The target is a cold-shock protein from the Telluria group, or possibly one domain of it.

Target sequence: MITHTGTIHWFSRLKGIGQIRPDAGGYDVMADIGDFVETQPPGALADKLVAYQLDTSALGGRATQIHVVRRI

The binder was a 121-residue nanobody (VHH), with the starting sequence: QVQLQESGGGLVQAGGSLRLSCAASGRTFEVLAMGWFRQAPGTEREFVAAIFDIFGGTYYADSVKGRFTISIDKAKNTVYLQMNSLKPEDTAVYYCAAYVREGGGKSTEYWGQGTQVTVSS

Structure prediction before any mutation:
Amino acid sequence: MITHTGTIHWFSRLKGIGQIRPDAGGYDVMADIGDFVETQPPGALADKLVAYQLDTSALGGRATQIHVVRRI
Amino acid sequence: QVQLQESGGGLVQAGGSLRLSCAASGRTFEVLAMGWFRQAPGTEREFVAAIFDIFGGTYYADSVKGRFTISIDKAKNTVYLQMNSLKPEDTAVYYCAAYVREGGGKSTEYWGQGTQVTVSS
């Protein structure tokens, strides 16, 4: 099991979709609000650090099991 | 259920242009994003371009930036790929894909059957 990390490039709370820019490079991957492990509080998701699993069969890649990485 | 139908492929000489189209049809759905992938024989499927519904945001593979332009007609649920300055390396089957929201809040990814693009030198 390989865990990926990245930064949310943009996210629309209205449409429930956005893109993550992978730390390792390559093309941005799709993120759906339903794939976040925890319900996200109101507010912008852009620029948050995330950990996720990658599904390479999706449109441009799709992140699943998305965790927002919190600083201690 | 959503169906995707690609069109516009064919044979073209290097330096030429083609415009691909892909129409999404079906019952009760909202397109969230549409895009194009391609696959040449003996290679892995490669991302080409995508467009997102919310603000018309576009994203391109480095290999096609400046040569290909993706656009969408939201009223027709149709995505277009304008391919200019074509190279033999662009030869592939081009697949349309769509990420849609269906009834019950379910999000589903659909793929087209593919359309062949052949660029001769």

The modelled site comprised target strand residues W10, S12, G16 to Q19, M30, D32 and R62, helical I33, and loop residues K15, Y27, D28 and T56 to G60. Numbering runs sequentially along each chain and follows no antibody scheme. All structures and binding outcomes described here were predicted computationally, not measured. Each variant was built on the best design up to that point, called the template.

## Variant 1: F55T + Y99F

Binder F55 (CDR2) and Y99 (CDR3) had no assignable contacts, because the starting design could not be placed reliably on the target. The F55T + Y99F variant was predicted to be a weaker binder than the template and was dropped. Its placement was also uncertain, so contacts could not explain the decline.

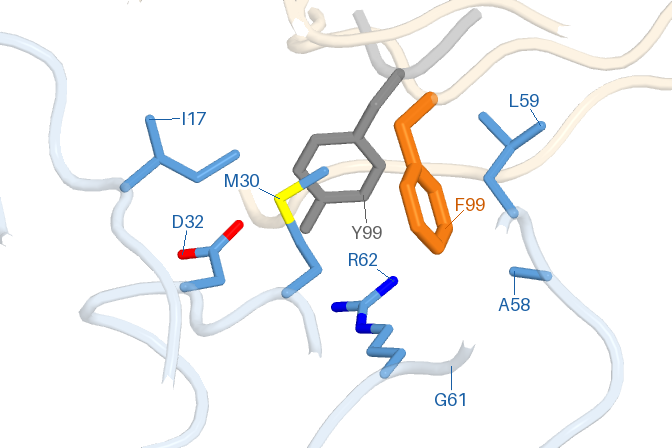
Y99F, with the old side chain gray, the new one orange and target residues, including M30, D32 and R62, blue. Each close-up shows one of several predicted models, with close polar atoms joined by dashes; the text follows the consensus of the predictions, so the two can differ.

## Variant 2: E109Q

E109Q replaced a CDR3 glutamate whose partners were likewise undefined. The computed outcome was an improvement, and the swap was kept. Q109 hydrogen-bonded to the backbone of target S57 and L59 and rested against A58. A neutral amide can donate hydrogen bonds as well as accept them, which probably suited this loop better than a carboxylate.

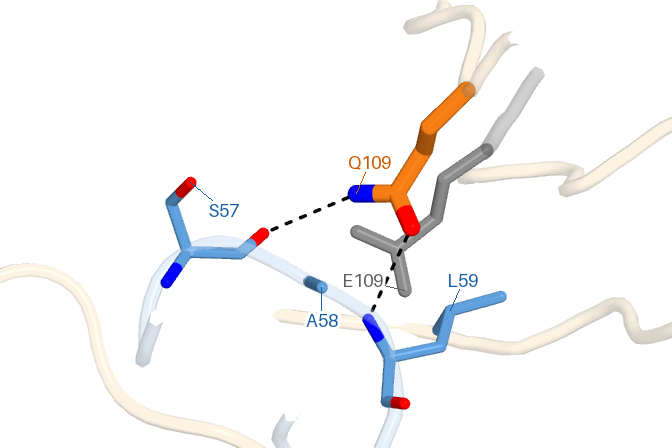
E109Q beside target S57, A58 and L59.

## Variant 3: A33V + Y59L

Binder A33 (CDR1) only grazed target L59, while binder Y59 (CDR2) hydrogen-bonded to target Q19. With A33V + Y59L, predicted affinity rose, and both swaps were carried forward. V33 packed against target L59, whereas the new leucine just brushed target Q19, D28 and G60. Binder F47 gained contact with target Y27 and L59, and binder F52 with target W10. Better hydrophobic packing was a plausible cause, though neither swap was tested alone.

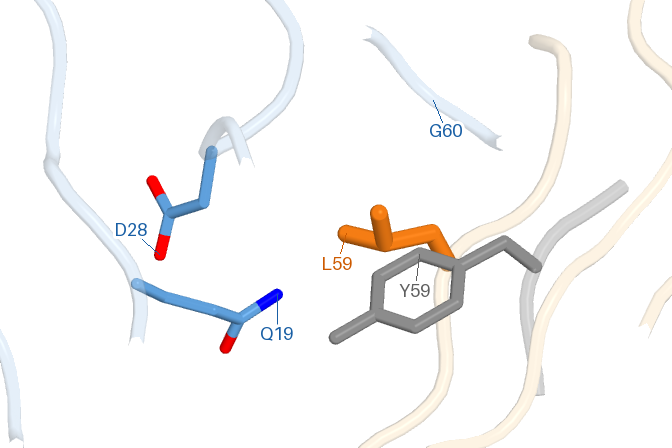
Binder Y59L with target Q19, D28 and G60.

## Variant 4: G57I

Binder G57 (CDR2) made no lasting contact with the target. The G57I variant's affinity was estimated to be higher than the template's, and it became the new template. I57 lay against target W10, and covering that indole apparently outweighed the lost packing of binder I54 on target K15 and binder Y99 on target I17.

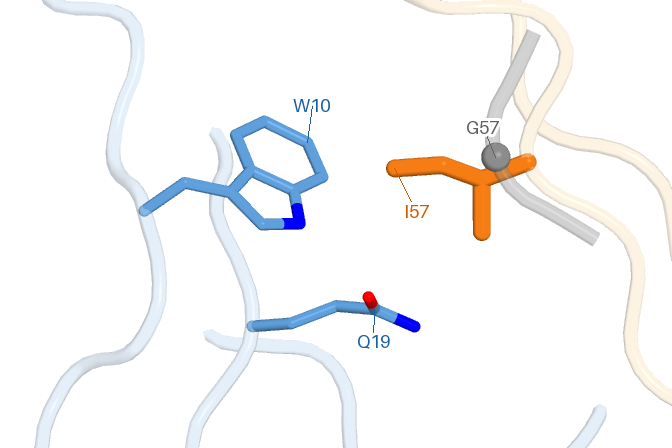
G57I near target W10 and Q19.

## Variant 5: E102Y

Binder E102 (CDR3) had no consistent partner on the target. The E102Y variant was predicted to bind about as well as the template and was not kept. The tyrosine found no partner either, suggesting a position outside the interface. Binder F55 lost contact with target W10 at no evident cost.

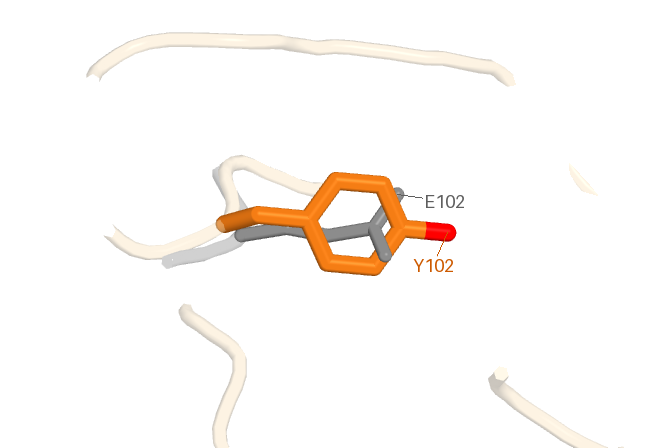
E102Y, with no target residue near enough to draw.

## Variant 6: F55G

F55G removed a CDR2 ring that leaned on target W10. The modelled outcome was essentially no change, and F55 stayed. The glycine made no stable contact, but binder I54 gained packing against target K15 and I17, which may have compensated.

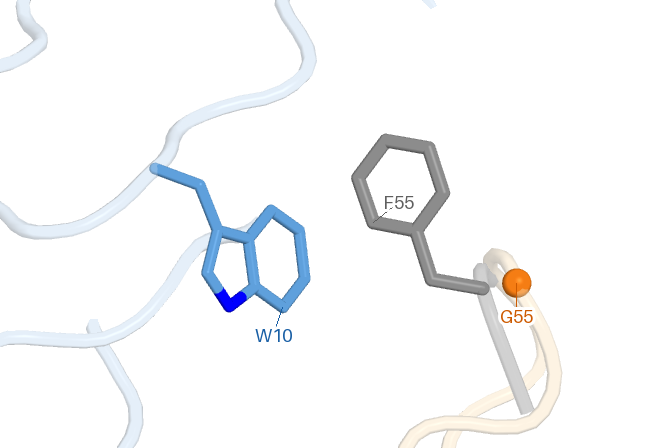
F55G next to target W10.

## Variant 7: D53F + Y99H

Binder D53 (CDR2) formed a salt bridge with target K15, while binder Y99 touched target M30 and R62 and hydrogen-bonded to D32. Through D53F + Y99H, predicted affinity rose, and both swaps entered the template.

F53 had no steady partner, and H99 packed against target M30 and L59. Binder I54 regained target K15 and binder K106 reached target G34 and D35, while binder V33 and A50 lost target L59. The gain may have come from resettled loops and could not be assigned to either swap.

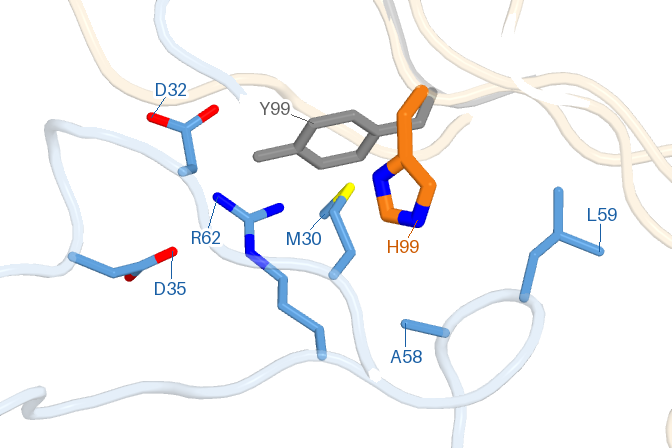
Y99H among target residues including M30, D32, L59 and R62.

## Variant 8: L59Y + H99Y

Binder L59 lightly touched target Q19, D28 and G60, and binder H99 sat against target M30 and L59. With both original tyrosines restored, affinity was estimated to be lower than the template's, and the pair was discarded.

Y59 hydrogen-bonded to target Q19 and packed against Q19 and D28. Y99 contacted target I17, M30 and R62 and hydrogen-bonded to D32. However, binder K106 lost target G34 and D35, including a salt bridge to the latter. The bulkier rings may have shifted CDR3, although their separate effects were unresolved.

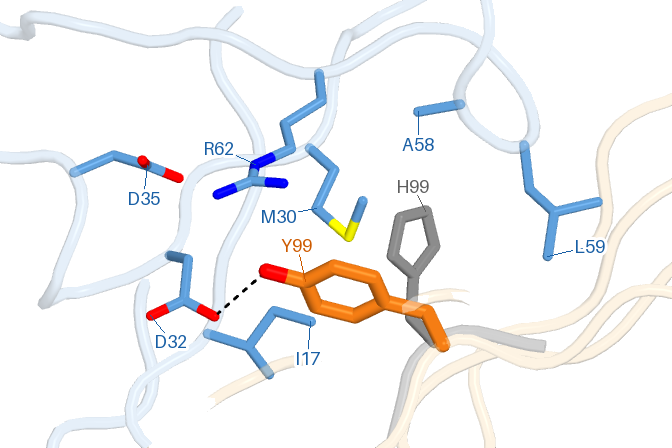
H99Y with target residues including I17, M30, D32 and R62.

## Variant 9: F52L

Binder F52 (CDR2) spanned target W10, I17, Q19 and M30. The F52L variant was a weaker binder than the template in the prediction, so F52 was retained. Leucine reached only W10 and Q19, and binder F47 lost target Y27. The smaller side chain probably left the strand surface underfilled, despite new contacts elsewhere with target L59 and Y27.

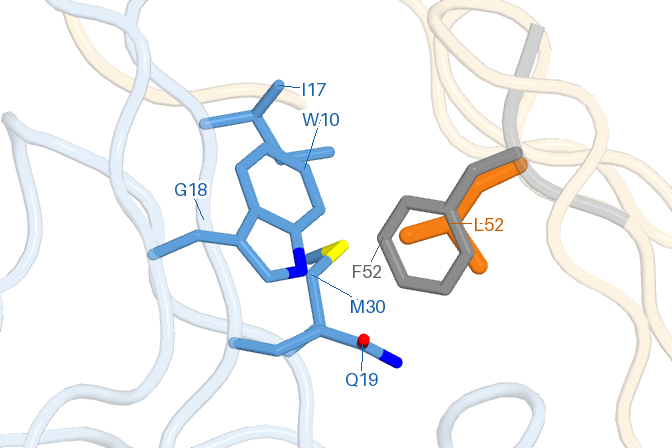
F52L facing target W10, I17, G18, Q19 and M30.

## Variant 10: F52W + A97M

F52W + A97M enlarged both that ring and a CDR3 alanine that touched target L59. The computed outcome was a large decline, and neither swap was kept. W52 held the phenylalanine's contacts and added target G18, while M97 touched target A58 and L59. Binder Q109, however, lost its hydrogen bonds to the backbone of target S57 and L59. Extra bulk at either position may have pushed Q109 and this loop apart.

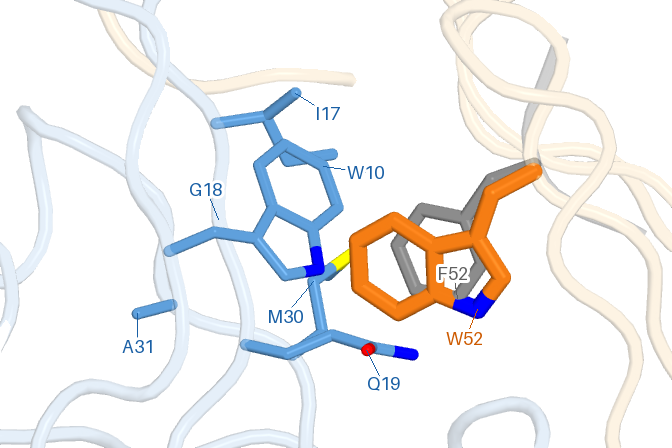
F52W with target residues including W10, I17, G18 and M30.

## Variant 11: G103S

Binder G103 (CDR3) had no persistent target contact. With G103S, expected affinity rose, and the swap was adopted. The serine also lacked a partner, but binder V33 regained target L59 and binder H99 hydrogen-bonded to target D32, while binder K106 released target G34 and D35. The effect was presumably indirect, perhaps because serine restricts a loop's shape more than glycine does.

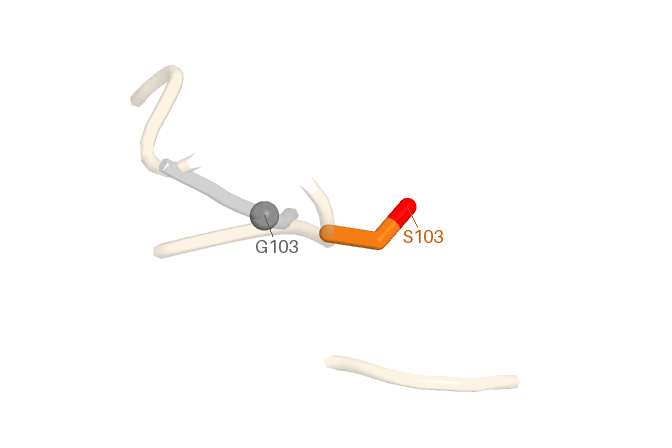
G103S, with no target residue within drawing range.

## Variant 12: R101M

Binder R101 (CDR3) formed a salt bridge with target D32 and hydrogen bonds to the backbone of target K15 and G16. The R101M variant's affinity was estimated to be far below the template's, and arginine stayed. Methionine merely skimmed K15 and D32, probably because it offers neither positive charge nor side-chain hydrogen-bond donors.

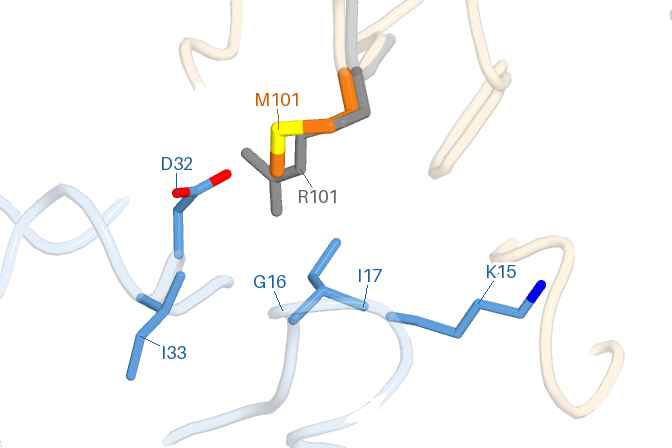
R101M near target K15, G16, I17, D32 and I33.

## Variant 13: I54L

Binder I54 (CDR2) lay against target W10 and K15. The I54L variant was predicted to differ little from the template in binding and was not carried forward. Leucine kept both contacts, suggesting that the branching of the side chain mattered little here.

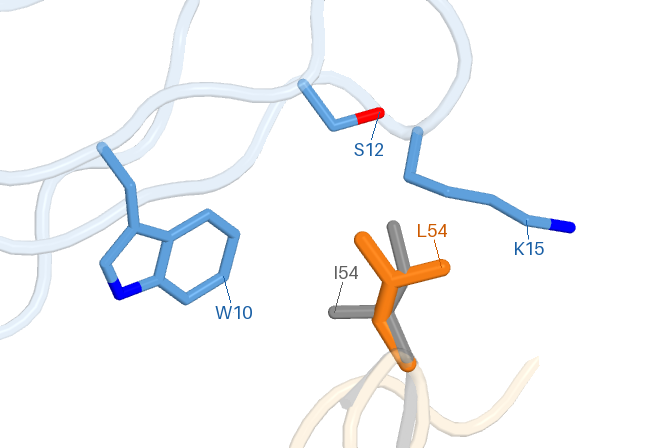
I54L beside target W10, S12 and K15.

## Variant 14: F52I

F52I put a branched aliphatic side chain in place of the binder ring covering target W10, I17, Q19 and M30. The modelled outcome was a steep decline, and the template stood. Isoleucine missed I17, and binder H99 lost target M30. As with leucine, a flat aromatic face seemed hard to replace.

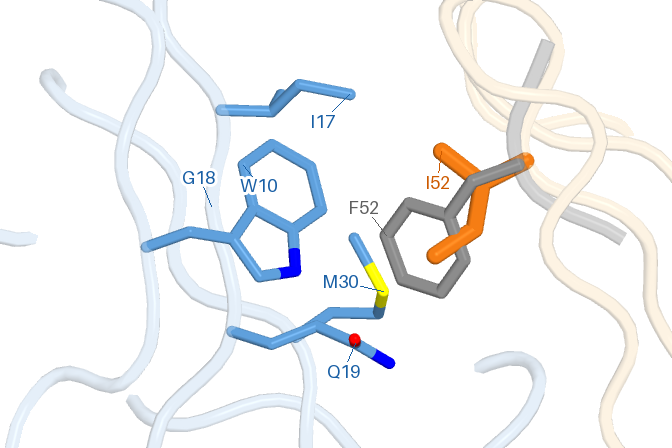
F52I opposite target W10, I17, G18, Q19 and M30.

## Variant 15: S107H

Binder S107 (CDR3) hydrogen-bonded to target D32 and R62. With S107H, predicted affinity fell sharply, and serine was retained. Histidine still bonded to D32 and packed against it and target G16, but lost R62. Binder R101 shifted its hydrogen bonding from the backbone of target K15 and G16 to that of L14, and binder I54 lost target K15. The ring probably crowded this polar network.

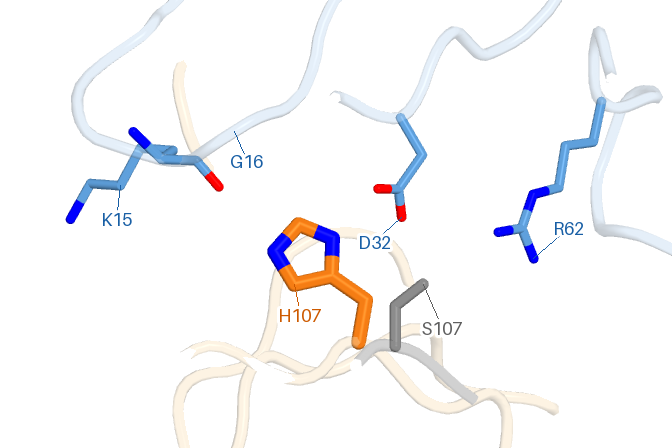
S107H with target K15, G16, D32 and R62.

## Variant 16: F52G

F52G removed the binder side chain that contacted target W10, I17, Q19 and M30. Affinity was estimated to be far lower than the template's, and the swap was rejected. The nanobody could no longer be placed reliably, consistent with F52 anchoring the interface.

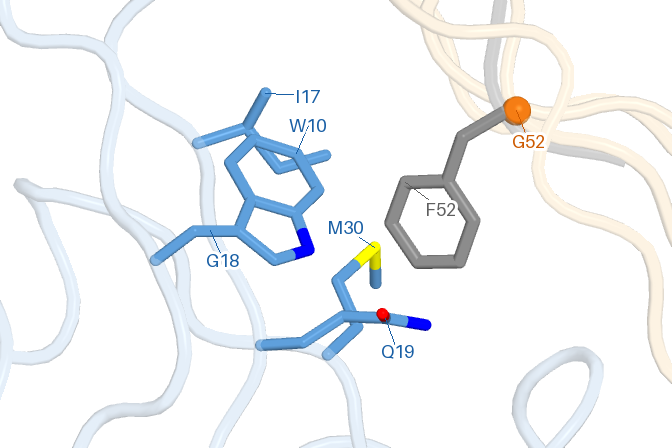
F52G alongside target W10, I17, G18, Q19 and M30.

## The resulting design

Variant 11 was the best overall, carrying A33V + D53F + G57I + Y59L + Y99H + G103S + E109Q. It was predicted to bind far better than the starting design, with a confidently modelled interface.

Final sequence: QVQLQESGGGLVQAGGSLRLSCAASGRTFEVLVMGWFRQAPGTEREFVAAIFFIFGITLYADSVKGRFTISIDKAKNTVYLQMNSLKPEDTAVYYCAAHVRESGGKSTQYWGQGTQVTVSS

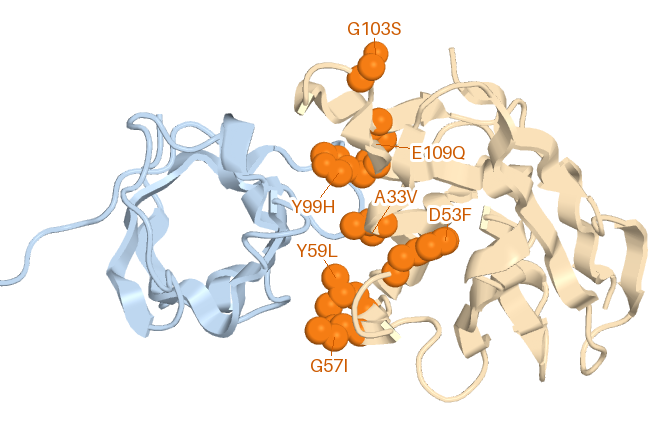
The final complex, with the target pale blue, the binder pale orange and side chains that differ from the start as orange spheres.

## What the target wants from a binder

The predictions favored a hydrophobic center with closely fitted polar contacts around it. Phenylalanine at binder position 52 covered target W10, I17, Q19 and M30, supported at W10 by isoleucine at binder position 57 and either isoleucine or leucine at 54. Binder V33, A97 and the framework residues F37 and F47 surrounded target L59.

In CDR3, they favored arginine at 101 for target D32 and the K15 and G16 backbone, a small hydroxyl side chain at 107 for target D32 and R62, and a neutral amide at 109 for the backbone of target S57 and L59. Binder H99 linked target M30 and D32, though it was never tested alone, and binder S103 appeared to help indirectly.

The predictions disfavored aliphatic residues or glycine at binder position 52, methionine at 101, histidine at 107, enlarging 52 and 97 together, and restoring tyrosines at both 59 and 99. Larger side chains often added contacts yet lowered predicted affinity when existing polar interactions were lost.